Designing a minibinder against a bacterial HEPN domain protein

The site on this bacterial HEPN domain-containing protein poses a problem of mixed chemistry. Its largely helical surface sets aromatic and aliphatic side chains among lysines, arginines and acids. A binder has to cover the nonpolar patches without stripping water from a charge and leaving it unpaired. All structures and binding effects described here are computed, and none is measured.

Target sequence: MKNKDFEDCLKRQKLVKFTTAKKLTQKELKTAKEDLKTARESLRRGQDKWATIQAYYAMFHTARALLYSEGYREKSHYCLIVAMRAVFVEQGMLDVQLVEAFQTAKVLRENADYENEFSRASARELVDKAGKFLASAQEILGNLHEWSE

Starting binder: QRRANSPAARALRQFYRNRYVDRYGEEFLADDGSGDSLAELIDFLDYNLDLVDPPFAGFSDEDIDEYLRLMQ

Predicted starting complex, target first:
């Protein structure tokens, strides 16, 4: 199946092959785990806006771990999302709702001036989705490691 | 531009810059240290730092300081 947006990202060099990216995969997972832990702590302390922002970064580093494991580097956030859809969601490996949550978190982070958009329910949902995204990525990467060994 | 002058905003930017340089810098410069490798690192750092500045534009210095404390 050909994804037009994915091919456009490659053509415009906003997704580039970069074999050094594979060395960064575990560093991205470590960063994602750290940000998720911090997000959960922020939720527990009632800091809904911080939890939302920290959940965004947890999902961002999770998505990059997946992309870097394929030997690619993104040069735009849009093309990171396109890659998640084309390489993982469309191949049945990643739940599209996790990518949608990642996009929601990005929008909320970019619109931090909207204090009423940082609800407890929204923050809790995004932190939950960040945990699921990280767990799914670890499973995907564990399968790839087992396969290549 | 107010963000560039605030001590809290500078601390926030420095936290993320340090994180990115610490975690990624050596991997980009592992080969012969060519300008292409340094240029790629600079591009990567700039991209990552661009993701920091807009989200915190509306937060007070105290809010940013609390965020940074939570990130430690």
């Amino acid at each position: 199946m050909k994804n037009k947006d994915f091919e456009d990202c490659l053509k415009r060099q906003k997704l580039v092959k970069f074999t050094t990216a594979k060395k960064l995969t575990q560093k991205e997972l470590k960063t994602a785990k750290e940000d998720l832990k911090t997000a959960r702590e922020s939720l527990r302390r009632g800091q809904d806006k911080w939890a939302t922002i920290q959940a965004y970064y947890a999902m961002f580093h999770t998505a990059r771990a997946l992309l870097y494991s394929e030997g690619y580097r993104e040069k735009s956030h849009y093309c990171l999302i396109v890659a998640m859809r084309a390489v993982f969601v469309e191949q049945g490996m990643l739940d599209v709702q996790l990518v949608e949550a990642f996009q929601t978190a990005k929008v909320l982070r970019e619109n931090a001036d909207y204090e009423n958009e940082f609800s407890r329910a929204s923050a809790r949902e995004l932190v939950d989705k960040a945990g699921k995204f990280l767990a799914s990525a670890q499973e995907i990467l564990g399968n790839l490691h087992e396969w290549s060994e | 531009q107010r963000r560039a002058n605030s001590p809290a905003a500078r601390a926030l930017r420095q936290f993320y810059r340090n994180r990115y340089v610490d975690r990624y810098g050596e991997e980009f410069l592992a080969d012969d240290g060519s300008g292409d490798s340094l240029a790629e690192l600079i591009d990567f750092l700039d991209y990552n730092l661009d993701l920091v500045d807009p989200p915190f534009a509306g937060f007070s210095d105290e809010d940013i300081d609390e965020y940074l404390r939570l990130m430690q």

The binder has 72 residues and meets the target with three helices and a loop. Each trial changes the running best, which at first is the starting binder.

Trial 1. With lysine in place of Arg23, valine in place of Asp43 and isoleucine in place of Phe44, predicted binding is far weaker than for the running best. The variant cannot be placed reliably on the target. Arg23 had bonded to the target's Lys27 backbone, Thr31 and Glu34, while Asp43 paired with target Arg73 and Phe44 lay against target Arg64 and Arg73. Two helices are altered at once, so no single change can be blamed.

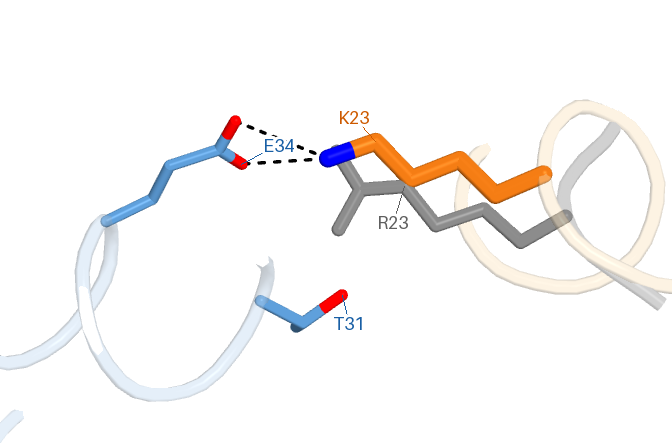
Lysine in place of Arg23 near target Thr31 and Glu34, with the old side chain gray, the new one orange and target residues blue. Each close-up shows one of several predicted models, with close polar atoms joined by dashes; the description keeps to bonds found in a majority of the models.

Trial 2. Proline in place of Glu27, glutamine in place of Leu51 and leucine in place of Phe56 reduce predicted binding sharply, and no dependable complex emerges. The original residues met the target's Lys27, Phe60 and Ile53, respectively. Proline may disturb the first helix, and the other changes may weaken nonpolar contacts.

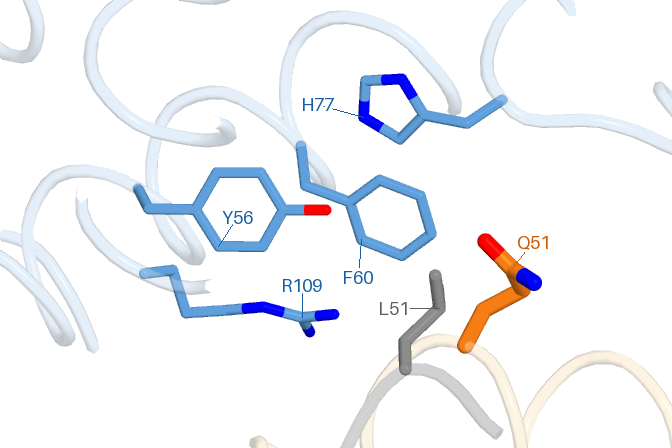
Glutamine in place of Leu51, with target Tyr56, Phe60, His77 and Arg109.

Trial 3. What glutamine in place of Arg19, glutamine in place of Glu40 and phenylalanine in place of Met71 produce is much weaker predicted binding. Again the placement is uncertain. Neutral glutamines cannot keep the salt bridges from Arg19 to target Asp35 and from Glu40 to target Arg73, and a rigid ring may fit poorly where Met71 touched target Gln54.

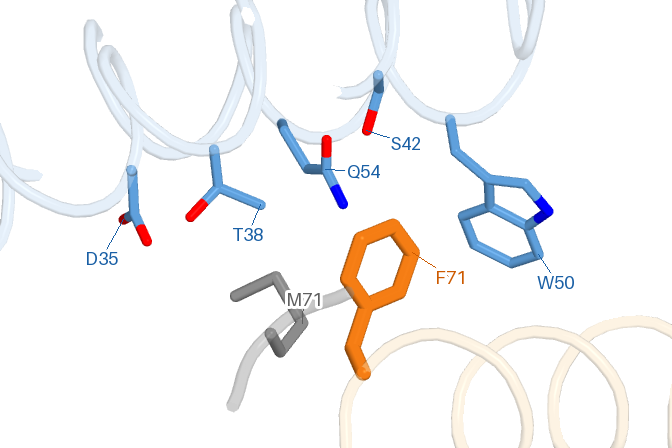
Phenylalanine in place of Met71, with target Asp35, Thr38, Ser42, Trp50 and Gln54.

Trial 4. Given alanine in place of Pro55 and aspartate in place of Phe59, the target is predicted to find the binder a tighter partner. Alanine keeps proline's contact with target Arg109. In the loop, Phe59 had rested against the target's Lys49, Trp50, Ile53 and Ala112; aspartate instead forms a salt bridge with that lysine, which binder Asp63 releases. A charge plausibly suits this basic spot, though either change could supply the gain. Both are carried forward.

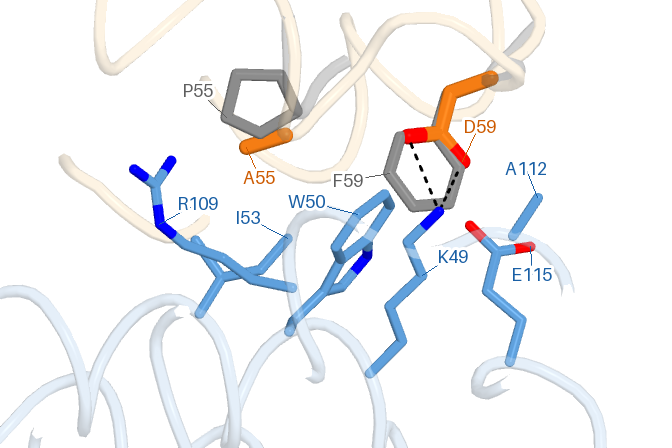
Aspartate in place of Phe59 and alanine in place of Pro55, with target Lys49, Trp50, Ile53, Arg109, Ala112 and Glu115.

Trial 5. With leucine in place of Asn48, modelled binding strength is far lower than for the running best. This second-helix position trades a hydrogen bond to target Arg64 for contact with target Phe60, and binder Tyr20 loses touch with target His61. In this setting, a small polar partner for the arginine appears more useful than added nonpolar surface.

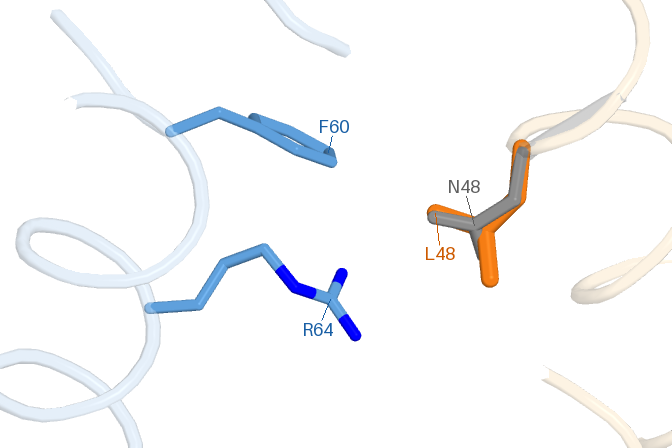
Leucine in place of Asn48, with target Phe60 and Arg64.

Trial 6. Leucine in place of Asn48, aspartate in place of Leu51 and serine in place of Gly58 together cut predicted binding greatly. Leu48 again forfeits the bond to target Arg64. Leu51 had touched the target's Phe60 and His77 and bonded through its backbone to Arg109, whereas aspartate only hydrogen-bonds to target Tyr56. Neither residue at binder position 58 makes a lasting contact. Since Leu48 is costly alone, this trial says little about the other two.

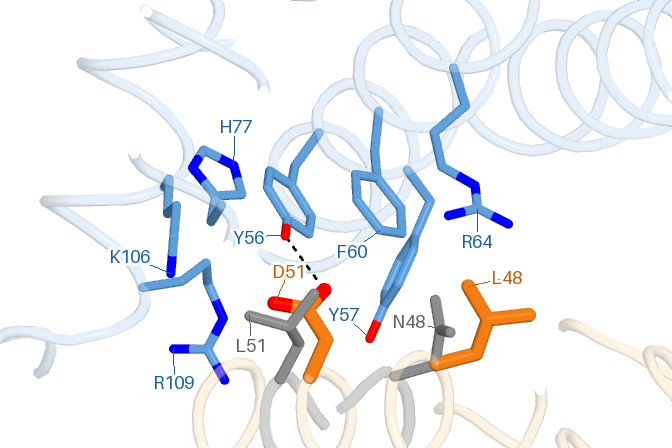
Aspartate in place of Leu51 and leucine in place of Asn48, with target Tyr56, Tyr57, Phe60, Arg64, His77, Lys106 and Arg109.

Trial 7. Glutamine in place of Asn48 produces much weaker predicted binding. The hydrogen bond to target Arg64 survives, so that bond is not sufficient. Contacts lapse across the binder, from Tyr20, Pro54 and Tyr67 to the target's His61, Glu110 and Ile53. The extra methylene may alter how the helices sit, although the local contacts do not explain so large a loss.

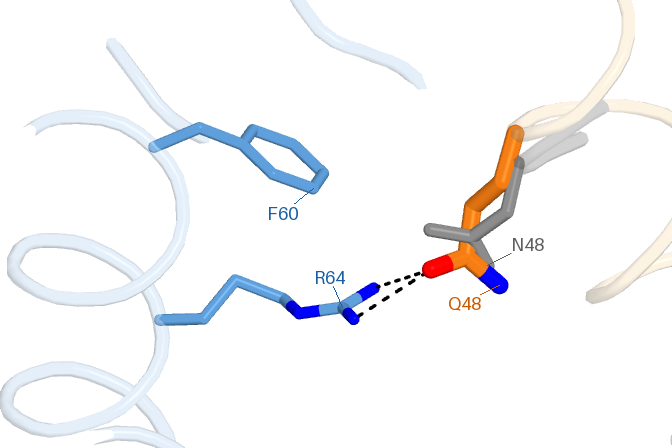
Glutamine in place of Asn48, with target Phe60 and Arg64.

Trial 8. If aspartate goes in place of Leu51 and serine in place of Gly58, the target is expected to find the binder a far looser partner. The binder shifts on the site, Asp51 holds no steady contact, and Ser58 only grazes target Glu110. The pair is therefore costly even with Asn48 intact. An unpaired charge replacing a nonpolar contact is one possible cause, and the loss of glycine's flexibility in the loop is another.

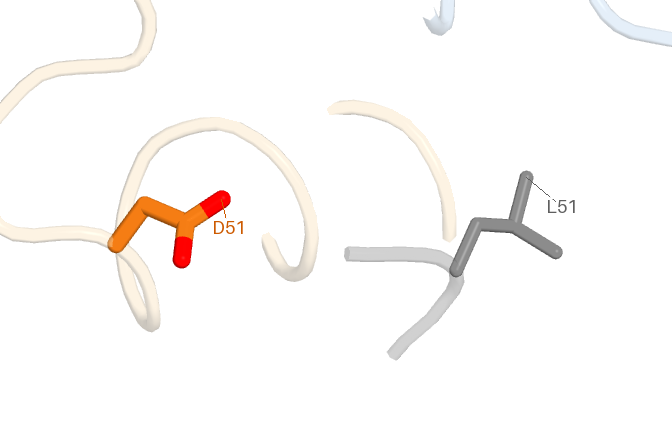
Aspartate in place of Leu51, with the earlier binder superposed on the variant's pose and no target residue near enough to draw.

Trial 9. For tryptophan in place of Tyr47, computed binding strength seems lower than for the running best. Both rings hydrogen-bond to target Glu74 and lie along the target's Glu74, Lys75, Ser76 and His77. The larger ring reaches no new partner, and binder Leu51 loses its contact with that histidine, which may reflect crowding.

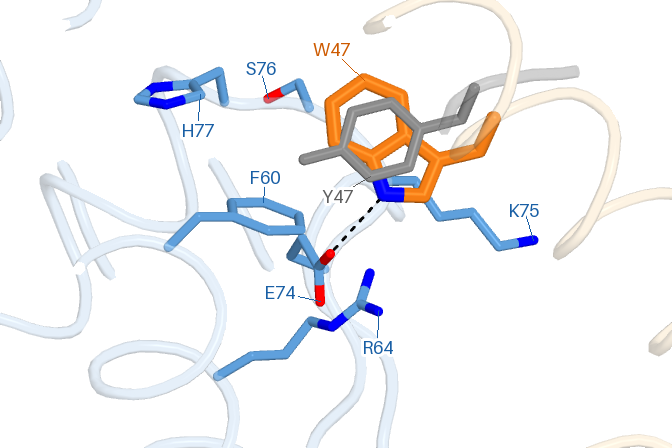
Tryptophan in place of Tyr47, with target Phe60, Arg64 and Glu74 through His77.

Trial 10. What glutamate in place of Ala55, leucine in place of Phe56 and serine in place of Glu66 do to predicted binding is reduce it greatly. Binder position 55 leaves target Arg109 for a backbone bond to target Lys49. Leu56 keeps target Ile53 and reaches Arg109, but loses the contact with target Trp50. Ser66 touches that tryptophan while giving up a hydrogen bond to target Gln47. Thinner nonpolar cover may matter, as binder Tyr67 also leaves target Ile53.

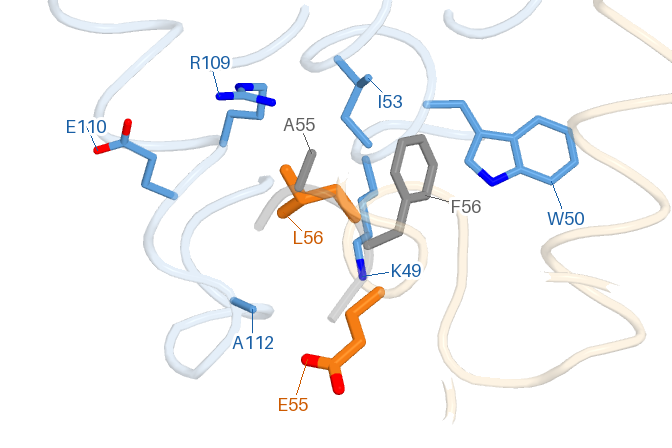
Leucine in place of Phe56 and glutamate in place of Ala55, with target Lys49, Trp50, Ile53, Arg109, Glu110 and Ala112.

Trial 11. Isoleucine in place of Arg19, leucine in place of Glu27 and leucine in place of Pro54 yield far weaker predicted binding, with no trustworthy placement. The original residues met the target's Asp35, Leu24 and Glu110, among others. As in trial 3, the salt bridge from binder Arg19 is removed, but the accompanying changes leave its importance unsettled.

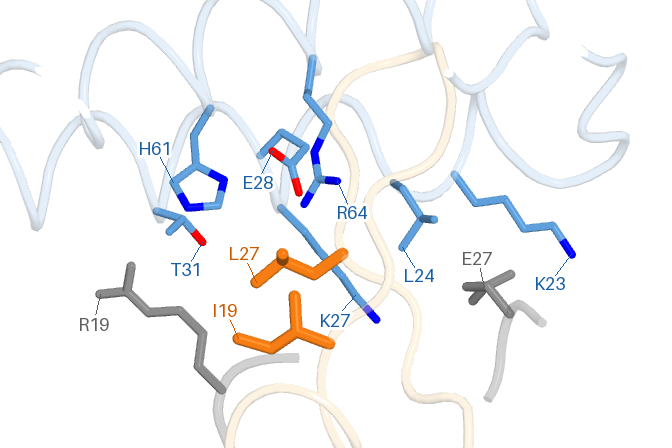
Leucine in place of Glu27 and isoleucine in place of Arg19, superposed on the earlier design's pose, with target Lys23, Leu24, Lys27, Glu28, Thr31, His61 and Arg64.

Trial 12. With aspartate in place of Tyr24, serine in place of Glu27 and glutamate in place of Pro54, the target is predicted to find the binder a looser partner. Tyr24 had covered target Leu24 and bonded to target Glu28, and aspartate does neither. Ser27 merely brushes target Lys23, while Glu54 brings a like charge near target Glu110. Binder Arg23 also loses its bonds, suggesting that the first helix has come partly unseated.

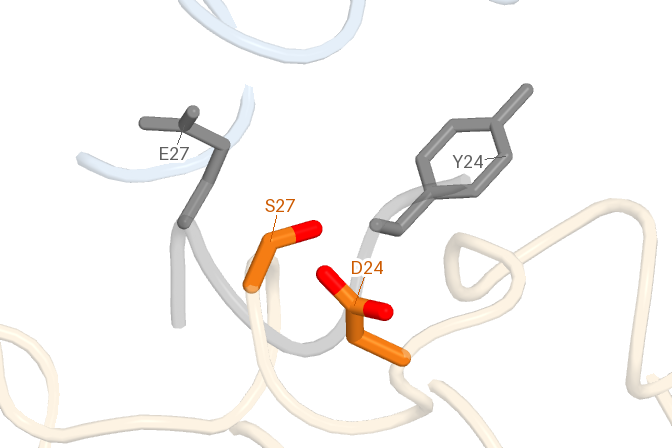
Serine in place of Glu27 and aspartate in place of Tyr24, with the earlier binder superposed on the variant's pose and no target residue near enough to draw.

Trial 13. With phenylalanine in place of Leu51, predicted binding strength falls below that of the running best. The ring meets the target's Tyr57 and Arg109, abandoning leucine's contacts with Phe60 and His77 and its backbone hydrogen bond. Both side chains are nonpolar, so shape is the likely difference.

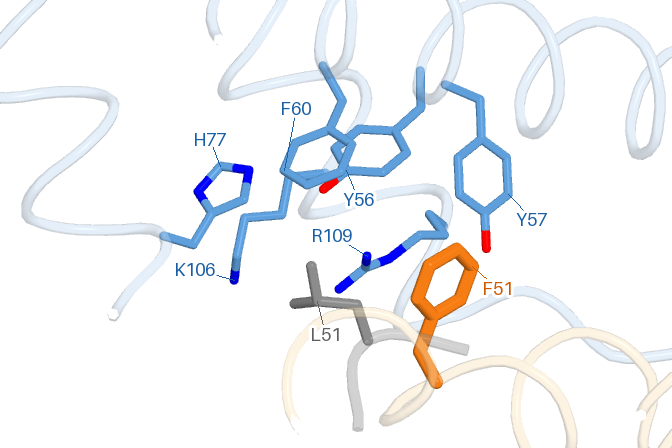
Phenylalanine in place of Leu51, with target Tyr56, Tyr57, Phe60, His77, Lys106 and Arg109.

Trial 14. What valine in place of Ala55 does to predicted binding is improve it. Alanine touched only target Arg109. Valine adds the target's Ile53 and Tyr56 and a backbone hydrogen bond to the arginine, which also gains a salt bridge with binder Asp59. The branched side chain probably fills nonpolar space that a methyl group left open. This change is carried forward.

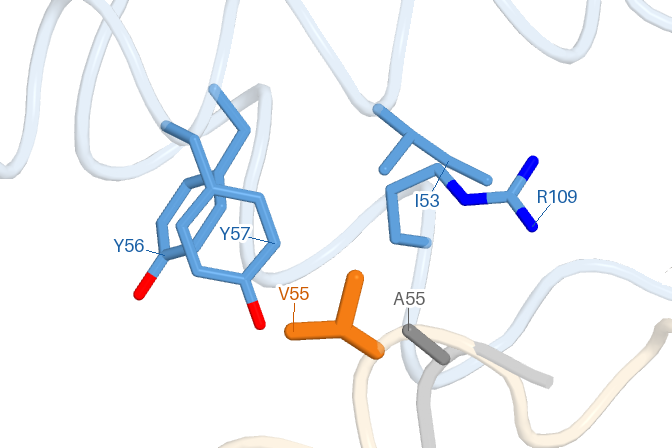
Valine in place of Ala55, with target Ile53, Tyr56, Tyr57 and Arg109.

Trial 15. Tryptophan in place of Arg23, threonine in place of Asp32 and tryptophan in place of Tyr47 produce much weaker modelled binding. Trp23 lies against target Lys27 and keeps the backbone bond, but loses arginine's links to target Thr31 and Glu34. Binder position 32 stays clear of the target, and Trp47 keeps tyrosine's contacts while adding target His77. Trp47 was unfavorable in trial 9, and the lost polar links may add to that cost.

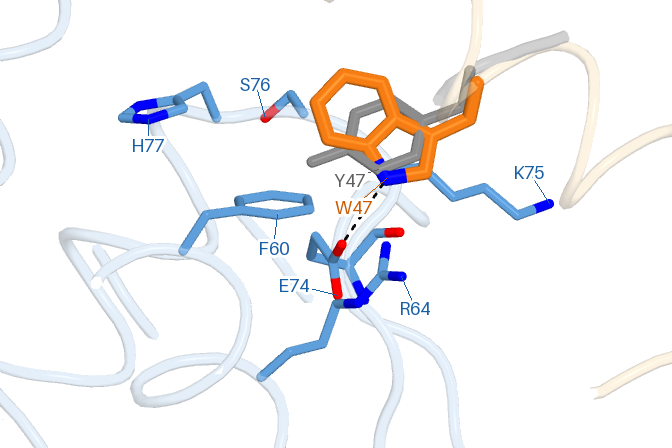
Tryptophan in place of Tyr47, with target Phe60, Arg64 and Glu74 through His77.

Trial 16. Given tryptophan in place of Phe44 and leucine in place of Asn48, the target is expected to find the binder an essentially unchanged partner. Phe44 touched target Arg64, whereas tryptophan meets target Arg73 and hydrogen-bonds to target Tyr68. Leu48 lies against target Phe60 and Arg64 without asparagine's hydrogen bond. Its earlier penalty is not apparent, perhaps offset by Trp44, though the binder now also has Val55. Neither change is kept.

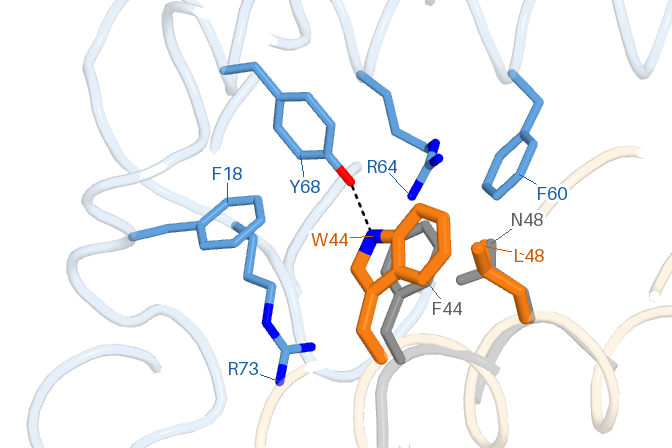
Tryptophan in place of Phe44 and leucine in place of Asn48, with target Phe18, Phe60, Arg64, Tyr68 and Arg73.

Trial 17. With isoleucine in place of Leu38, tryptophan in place of Phe44 and glutamate in place of Pro54, predicted binding strength is higher than for the running best. Binder position 38 has no lasting target contact before or after. Trp44 spans target Arg64 and Arg73 and bonds to target Tyr68, which phenylalanine, lacking a ring NH, cannot do. Glu54 remains near target Glu110 but, unlike in trial 12, pairs with target Lys106. Either new interaction could help, and all three changes are carried forward.

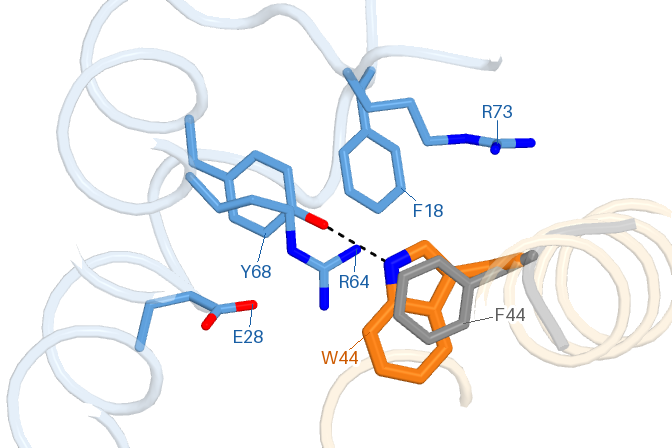
Tryptophan in place of Phe44, with target Phe18, Glu28, Arg64, Tyr68 and Arg73.

Trial 18. Alanine in place of Glu27 and aspartate in place of Leu51 do essentially nothing to predicted binding. Ala27 keeps target Leu24 and loses target Lys27. Asp51 gives up the target's Phe60 and His77, but hydrogen-bonds to Tyr56 and forms a salt bridge with Lys106. That charge partner, absent in trials 6 and 8, may explain why aspartate is tolerated here, although those trials also included Ser58. The running best stays as it is.

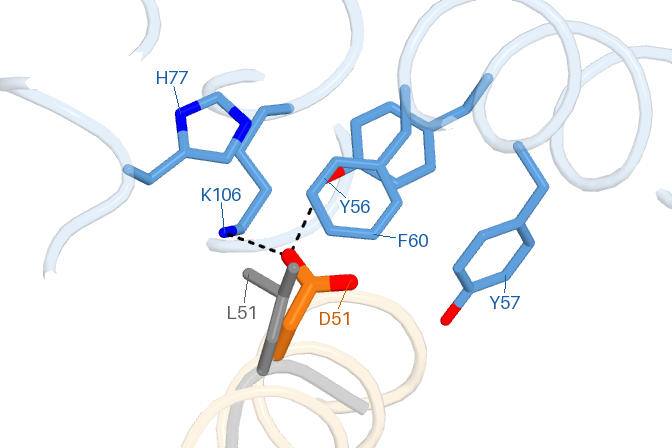
Aspartate in place of Leu51, with target Tyr56, Tyr57, Phe60, His77 and Lys106.

Trial 19. What serine in place of Leu70 produces is far weaker predicted binding. Leucine, in the third helix, rested on target Trp50, while serine only skims target Lys37. The binder shifts, and even its distant Tyr47 loses the hydrogen bond to target Glu74. Nonpolar cover of the tryptophan appears to help position the whole binder.

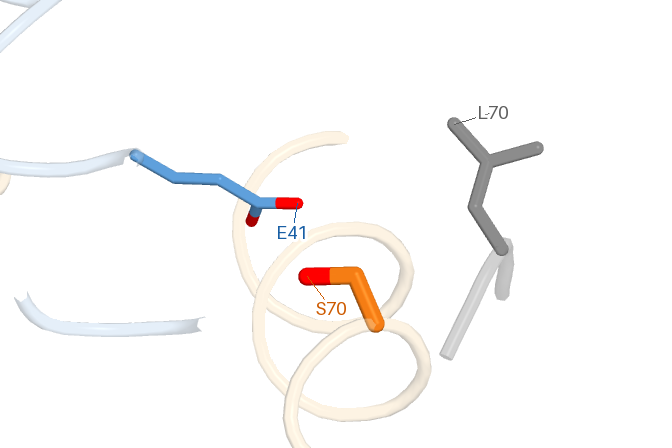
Serine in place of Leu70, with target Glu41 and the earlier binder superposed on the variant's pose.

The best design overall comes from trial 17 and differs from the start at Ile38, Trp44, Glu54, Val55 and Asp59. It is predicted to bind far better than the starting binder, and its interface is modelled with confidence.

Final binder: QRRANSPAARALRQFYRNRYVDRYGEEFLADDGSGDSIAELIDWLDYNLDLVDEVFAGDSDEDIDEYLRLMQ

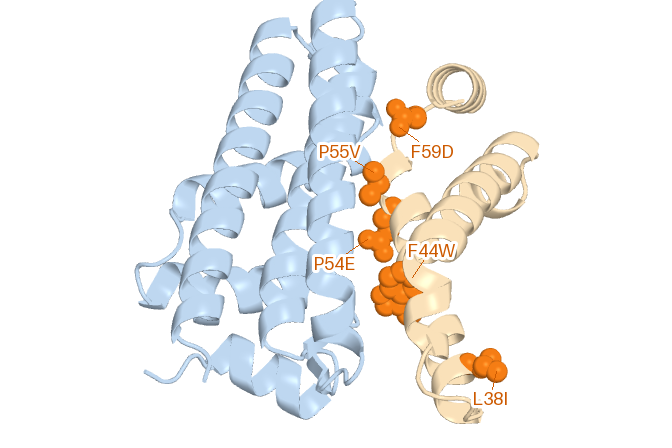
The final complex, with the target pale blue, the binder pale orange and side chains that differ from the start as orange spheres.

The predictions favor well-fitted nonpolar side chains over the target's Trp50, Ile53, Tyr56 and Phe60. Single changes support leucine over serine at binder position 70, valine over alanine at 55 and leucine over phenylalanine at 51. They also support tyrosine over tryptophan at 47, beside target Glu74, and asparagine over glutamine or leucine at 48, facing target Arg64, although leucine is tolerated alongside Trp44 and Val55.

Evidence from combined changes is less certain. It favors tryptophan at binder position 44 to reach target Tyr68, and acids at 54 and 59 to pair with the target's Lys106, Lys49 and Arg109. It also favors keeping binder Phe56 on target Ile53, and the first helix's Arg19, Arg23 and Tyr24 opposite the target's Asp35, Glu34 and Glu28.

The predictions argue against stripping nonpolar cover from target Trp50, enlarging binder residues 47, 48 or 51, and introducing an acid that finds no basic partner.